# Side-chain swaps in a minibinder against a bacterial sugar-binding transcriptional regulator

Target, a bacterial sugar-binding transcriptional regulator (possibly a single domain): MNTQLIVQVARLYYEHDLTQQQIADKLNITRQKVSRLLRQGREEGIVNVCINDPTPSDPQLETELLETFDLNKVILTGSNGLEQENLRHSIGIAASDYLRQILKDDDFIGIGWGRTLFEVVNTLRSDKMIRINVIPMIGGVGDMSPSFQVNELARLLAEAFGGTYRPIYAPAFTQDIEEWKAIMDTREVRQIVKLWPRLDIAVVGVGQVEFQKKSSMFFTDHITPAALDRLESEGGVGDICGNFFDIQGKPVADIPGIVGVNLEQLRNIPEVIAAAGGLEKVDALAGALWGGFIKTLVTDVVTARAVLTSHKEEVML

Starting minibinder, 63 residues: MSEKEKRYRVTVSFRVGDDPRRDVVEREFLGPDAIAEVIEEALAEAKAKSDSLTYFIPVLRLN

The two are predicted to dock like this:
Amino acid sequence: MNTQLIVQVARLYYEHDLTQQQIADKLNITRQKVSRLLRQGREEGIVNVCINDPTPSDPQLETELLETFDLNKVILTGSNGLEQENLRHSIGIAASDYLRQILKDDDFIGIGWGRTLFEVVNTLRSDKMIRINVIPMIGGVGDMSPSFQVNELARLLAEAFGGTYRPIYAPAFTQDIEEWKAIMDTREVRQIVKLWPRLDIAVVGVGQVEFQKKSSMFFTDHITPAALDRLESEGGVGDICGNFFDIQGKPVADIPGIVGVNLEQLRNIPEVIAAAGGLEKVDALAGALWGGFIKTLVTDVVTARAVLTSHKEEVML
Amino acid sequence: MSEKEKRYRVTVSFRVGDDPRRDVVEREFLGPDAIAEVIEEALAEAKAKSDSLTYFIPVLRLN
């Protein structure tokens, strides 16, 4: 792998506007090789191409979502037929654009964790400095990639605007109440928890529950078999920051010792932006919306329609 | 089971400078009453070794 050559070709093409033939002539290589190097640079992440596709307008769908769930805002992306990675990327761009519009100096902004929120912070670009204070809303999760961990996402969000962040030095999950109390008594954790009532904005993902894949859920190493049984028997469909709920948004399972914001605290935040999409998340999104935890929804149009259909069917029962 | 029989591991993961490799501070101990103190000690050691960011501190029950 010749990373230096890939970078050189990419700069000539994207930054200096040379044609592929001009690059080929300049570097004394074939145009076909230039093309392969550019493709390789995209595939390997050396070059990230971002196309800002204006969200397709669907005023009826937006209005119906706003009225059904009493939302402040709905932001729909057009991504019908895209792979899951591209879907998360489109949702991430839309959410980051919205953040740039609403953030103000001295805002306290909470952030969760996960792949979609990584897309939000990783695509964030701002020409202005905003003195935000970024606060983790949940502790770390052991099986999660370092890139998706809450402290890393908080750092990236703060750096995008030249703000500050405070890391949380705790796991998200504990196995019993004694562990939870011990962690909550640390000075470092108490300093974060005190800030949660002061949050002006929260950016969260929404996790789905998949009972056929119990051993593959993020939480299997940290959730007891008894809690998994309660989750299933009580009809758990999803979570926000480790707080599980059913299709009506009622808390379920009471998984012991979450080091994170709870659902009541979440309801009290003036702006909660949920960035999530995919047909596998429809029930989780429907429950989160019905429960009133979300104030702004950022999702793709296909998922949004499925959420409305799911909700209407549940209301008819 | 008494609290003294519960075994734990605390791991603080961090980076030193621009090194892409992660370094860790680990502590194994007995009993949940020590968790808070051990976290504070491990974090202090990691901060003394690094000006990079820590992003994860798992507390793992070993039994």

In the starting model, binder strand 3 lies along target G140–G142, Q149, Y169 and P171, while helix 1 runs past target E178, E179, A182 and T186–E188. Binder K6 and R61 form salt bridges with an acidic patch of target D176, E178 and E179.

All structures and binding effects here are computed, and none is measured. Each variant is compared with the reference, the best design so far. Swaps always refer to binder residues.

## K6R/E40R

It seems that K6R/E40R, placed in the starting design, is inconsequential for predicted binding. Loop residue K6 gives up its salt bridges to target D176 and E178, and R6 only grazes target D53. In helix 1, E40 pairs with target R187, whereas the oppositely charged R40 pairs with target D17 and hydrogen-bonds to the E15 backbone. The binder adopts another pose without gaining by it, and the reference stays.

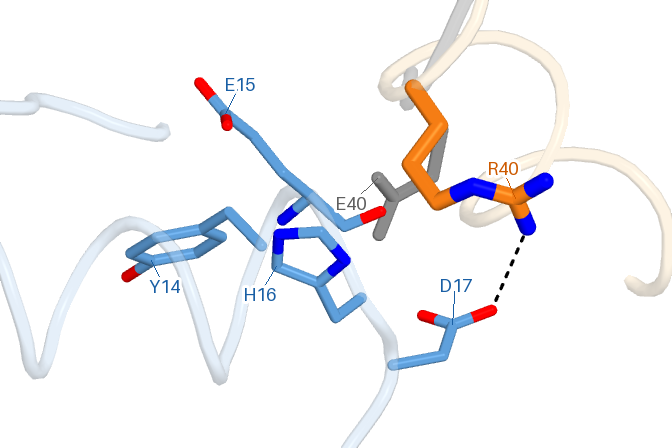
E40R near target Y14–D17, with the old binder laid onto the new pose (old side chain gray, new orange, target blue). These views use one predicted model apiece and draw its polar contacts as dashes; the description keeps to bonds found in a majority of the models.

## L53N/R61Q

Note: L53N/R61Q is expected to leave the complex about as strong as before. Loop residue L53 packs against target R155 and Y165, while polar N53 makes a backbone hydrogen bond to target N48. On strand 3, uncharged Q61 loses the salt bridges to target D176 and E179 and brushes target P54 and T55. The pose again differs, so the tie says little about the original site. Neither swap is kept.

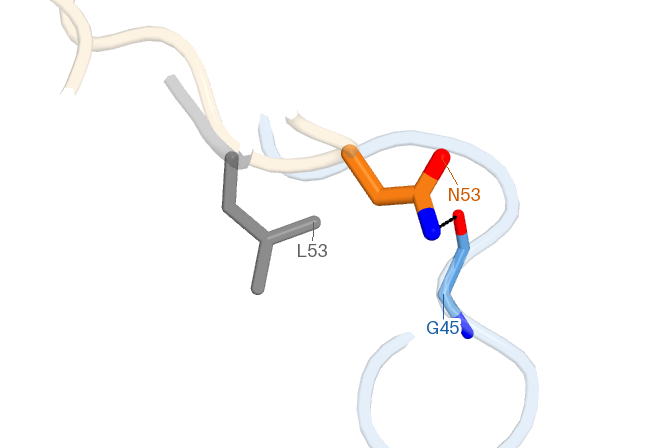
L53N near target G45, with the old binder laid onto the new pose.

## L43W/K47W

L43W/K47W is unfavorable for predicted binding. Both helix 1 residues originally rest on target Y169, with L43 also touching target E188 and K47 forming a salt bridge to it. The variant cannot be placed reliably. Two bulky rings a helical turn apart may crowd this surface, and the starting design remains the reference.

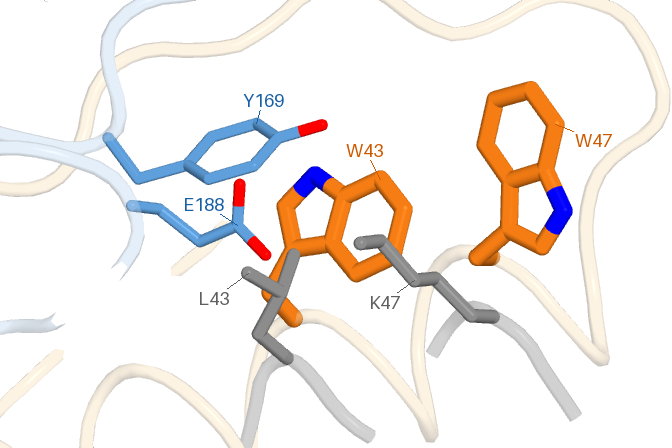
L43W and K47W with target Y169 and E188.

## R27K/P58D

The thing to know about R27K/P58D is that it greatly strengthens the modelled interaction. Position 27, on strand 2, has no lasting target contact with either side chain. P58 on strand 3 has none either, but D58 packs against target G142 and hydrogen-bonds to target H222. Aspartate supplies an acceptor, and removing proline may also regularize the strand, although neither swap is tested alone.

Elsewhere, binder Y8 gains a hydrogen bond to target D176, and binder R22 one to the target G142 backbone. The salt bridges of binder E40 and K47 disappear, so they seem dispensable. This variant becomes the reference.

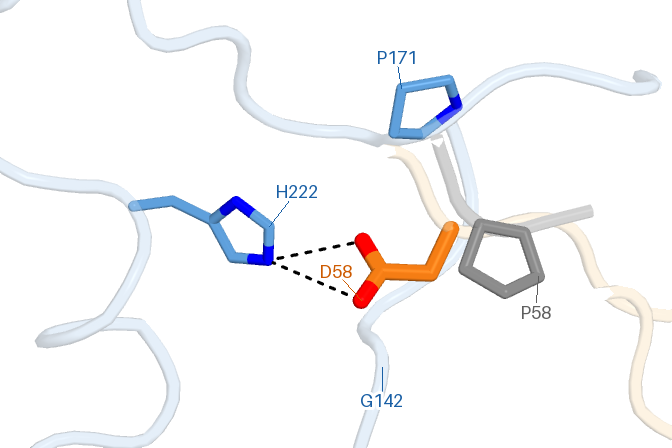
P58D with target G142, P171 and H222.

## T54H/V59R

It seems that T54H/V59R is strongly unfavorable to predicted binding. In the loop, H54 keeps threonine's hydrogen bond to target E152 but loses the packing on target R155. On strand 3, V59 sits against target P171 and E179, whereas R59 finds no stable partner. The pose shifts, helix 1 gains contact with target A182 and T186, and binder K6 and Y8 let go of target D176. A long, charged side chain may fit poorly against the proline ring. Both swaps are dropped.

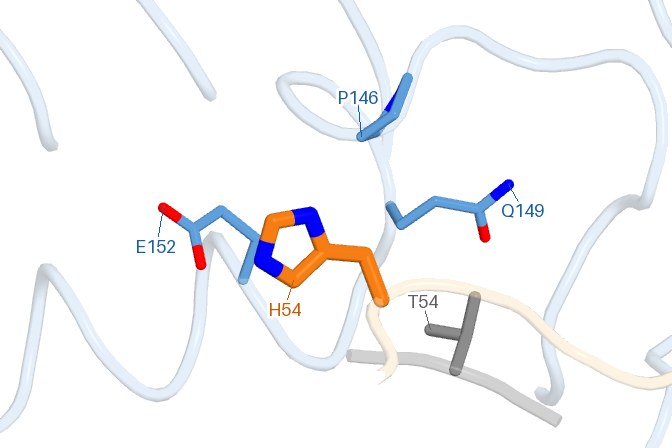
T54H with target P146, Q149 and E152, the old binder laid onto the new pose.

## R15G/A36E

Note: R15G/A36E is expected to weaken the complex severely. R15 on strand 1 hydrogen-bonds to target S147, and A36 in helix 1 lightly touches target A182 and T186. No dependable pose emerges for the variant. Glycine may loosen the strand, or glutamate may be too large for the gap beside the target helix. The reference stands.

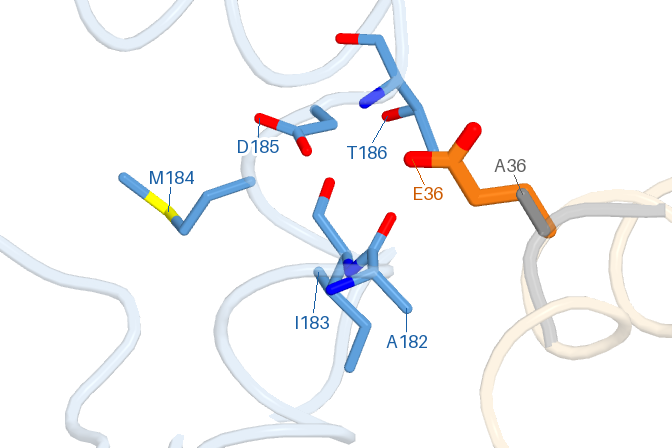
A36E beside target A182–T186, with the variant laid onto the earlier pose.

## R22Y/R61E

R22Y/R61E is highly unfavorable for predicted binding. In the reference, R22 on strand 2 engages the target G142 backbone and D143, while R61 contacts target Q175 and pairs with D176. The variant docks elsewhere, with Y22 against target H89, N122 and T123, and E61 skimming target P54. At the original site, E61 would face the acidic patch, so repulsion is a plausible cause. The pair is discarded.

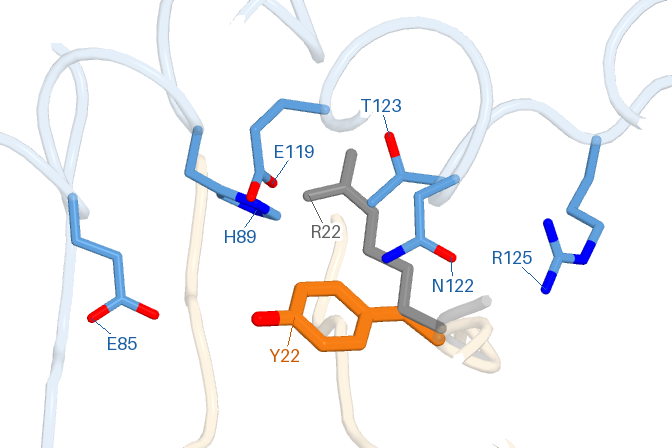
R22Y near target H89, N122, T123 and R125, with the old binder laid onto the new pose.

## K6N/T54R/I57V/R61T

The thing to know about K6N/T54R/I57V/R61T is that it sharply weakens the modelled interaction. It removes the charges that K6 and R61 present to target D176, puts a long arginine where T54 meets target E152 and R155, and trims strand 3 residue I57 over target Y169 and A170. The binder's placement becomes uncertain. Lost charge pairing could explain this, but four simultaneous swaps cannot be disentangled. None is carried forward.

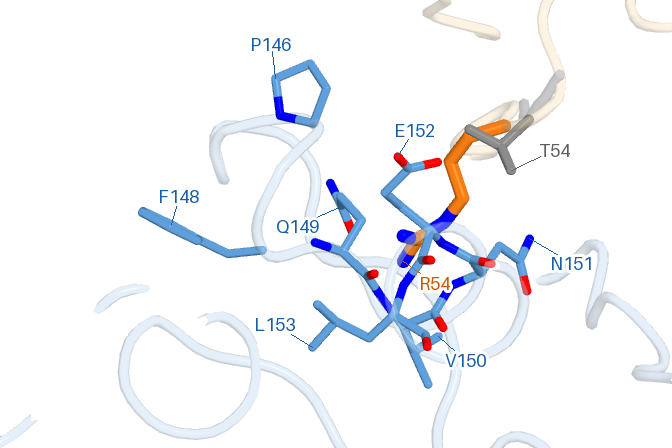
T54R near target Q149, N151 and E152, with the variant laid onto the earlier pose.

## R22Y/A36G

It seems that R22Y/A36G is favorable to predicted binding. Y22 trades arginine's polar contacts with target G142 and D143 for packing on target P146, a natural partner for an aromatic ring. G36 retains only a glancing contact with target T186. Binder R15 gains a salt bridge to target E152, although binder E3 comes close to the like-charged target E178.

Credit cannot be divided between the swaps, but tolerance of Y22 here points toward R61E as the earlier liability. This variant is the new reference.

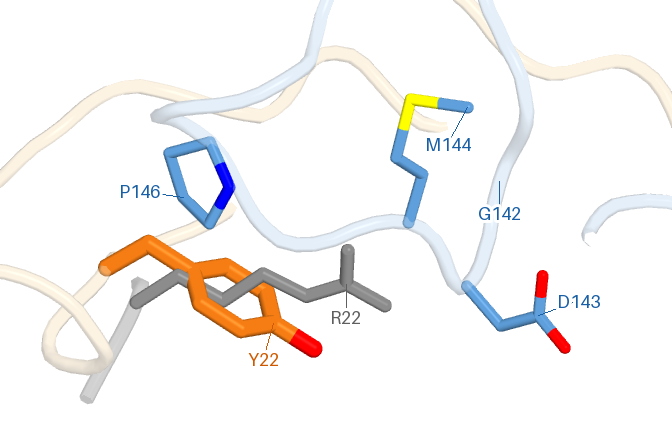
R22Y with target G142, D143, M144 and P146.

## R15L/I35V/F56S/I57V

Note: R15L/I35V/F56S/I57V is expected to strengthen the complex. L15 exchanges the salt bridge to target E152 for nonpolar packing on target P146. In helix 1, V35 keeps target A182 and I183 but no longer reaches E179. On strand 3, F56 spreads over target P146, Q149, N151 and E152, whereas small, polar S56 packs against and hydrogen-bonds to Q149. V57 preserves the contacts with target Y169 and A170.

Binder D19 gains a hydrogen bond to target S147, and binder T54 packs against target N151 and E152, while binder L53 loses a backbone bond to target Y165. Smaller side chains may let the surfaces settle together. All four swaps enter the reference.

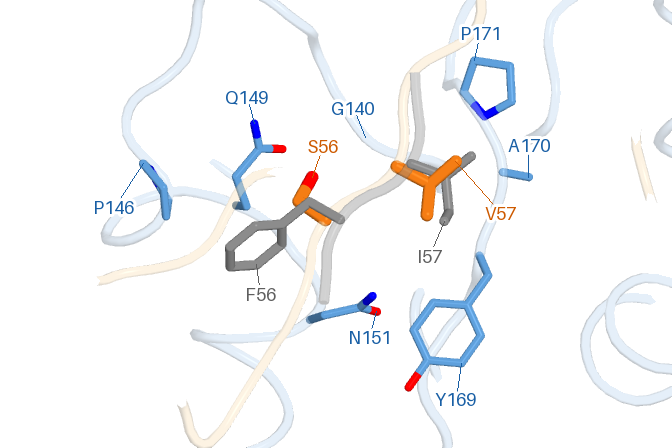
F56S and I57V among target residues including Q149, Y169 and A170.

## K6Y/F14W/L43Y/V57N

K6Y/F14W/L43Y/V57N is very unfavorable for predicted binding. Y6 removes the charge facing target D176 and E178, and W14 enlarges a strand 1 residue at the edge of target P146. Both L43 and V57 pack on target Y169, and the swaps make the first bulkier and the second polar. No convincing pose results. Any of these changes could contribute, and the reference is retained.

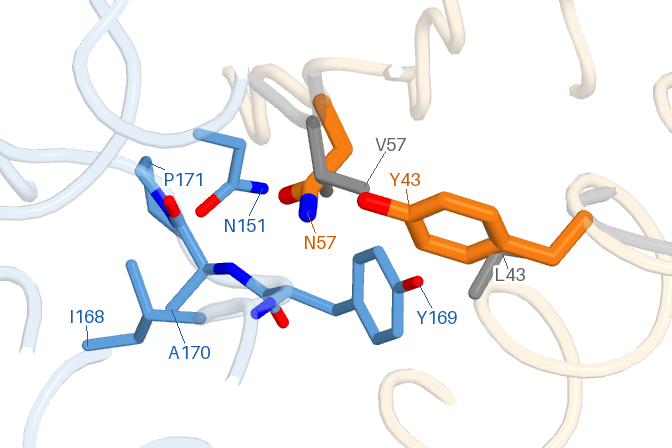
V57N and L43Y near target I168–P171, with the variant laid onto the earlier pose.

## F14Y/V38A

The thing to know about F14Y/V38A is that it leaves the modelled interaction essentially alone. Either ring at position 14 just grazes target P146, and helix 1 position 38 makes no consistent target contact before or after. The added hydroxyl apparently finds no partner, and the swaps are not kept.

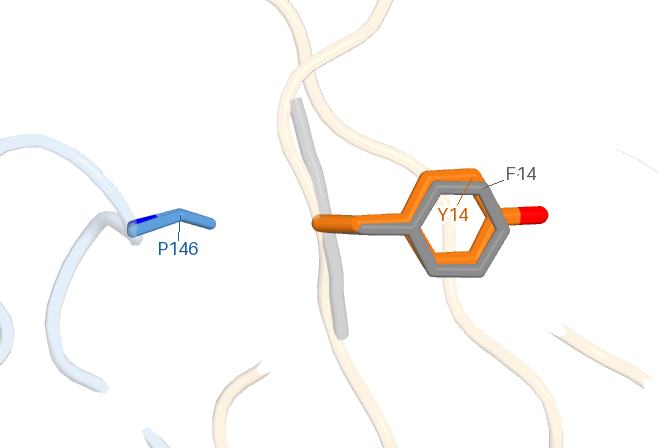
F14Y beside target P146.

## P32H/V35Y

It seems that P32H/V35Y is strongly unfavorable to predicted binding. In helix 1, P32 fits against target E178 and E179, and V35 against target A182 and I183. With the larger rings, the binder has no well-defined position, which suggests too little room between the two helices. The reference is unchanged.

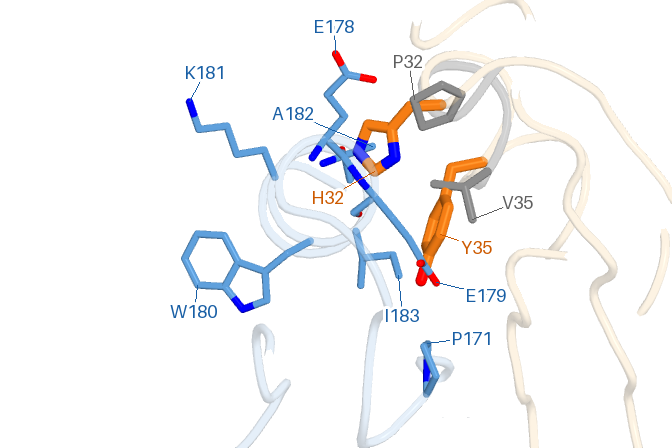
V35Y and P32H beside target E178–I183, with the variant laid onto the earlier pose.

## F14Y/A34K

Note: F14Y/A34K is expected to leave the complex much as it is. Y14 again only skims target P146, and helix 1 position 34 holds no steady target contact as alanine or lysine. Both positions appear peripheral, and neither swap is adopted.

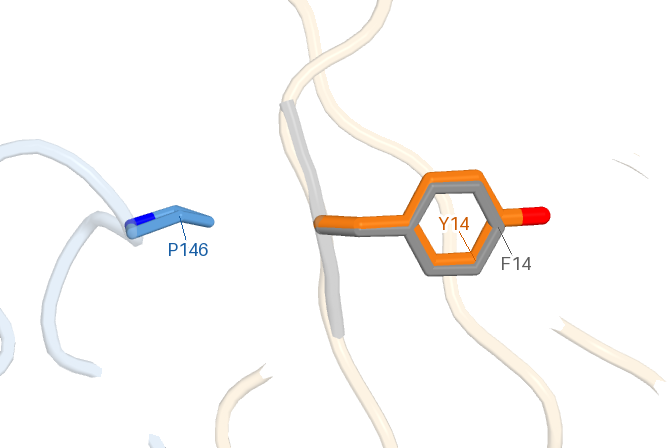
F14Y next to target P146.

## What the target favors

The best design carries R15L/R22Y/R27K/I35V/A36G/F56S/I57V/P58D. Its interface is confidently modelled, and its predicted binding is far better than that of the start.

Final sequence: MSEKEKRYRVTVSFLVGDDPRYDVVEKEFLGPDAVGEVIEEALAEAKAKSDSLTYSVDVLRLN

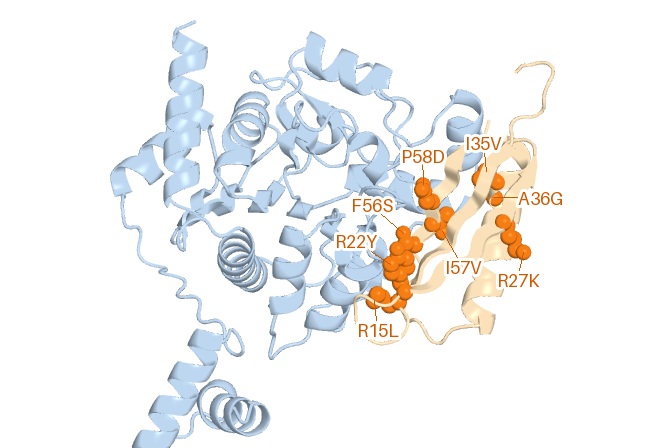
The final complex, with the target pale blue, the binder pale orange and side chains that differ from the start as orange spheres.

Since every variant combines swaps, preferences at single positions remain inferences. The predictions favor a closely fitting binder strand 3 with mostly compact side chains. Serine at 56 hydrogen-bonds to target Q149, aspartate at 58 reaches target G142 and H222, and valines at 57 and 59 cover target Y169–P171. Just before the strand, binder T54 hydrogen-bonds to target E152.

On one flank, the models favor nonpolar or aromatic packing on target P146 from binder L15 and Y22, with binder D19 bonding to target S145 and S147. On the other, they favor positive charge at binder 6 and 61 facing target D176 and its acidic neighbors, supported by binder Y8. Helix 1 appears to need small residues at 32, 35 and 36, and a moderate aliphatic one at 43.

The predictions argue against large rings at binder 32, 35 and 43, acidic residues at 36 or 61, larger side chains at 54 or 59, and a polar residue at 57. The swaps tried at peripheral positions 34 and 38, each alongside F14Y, offer no predicted gain.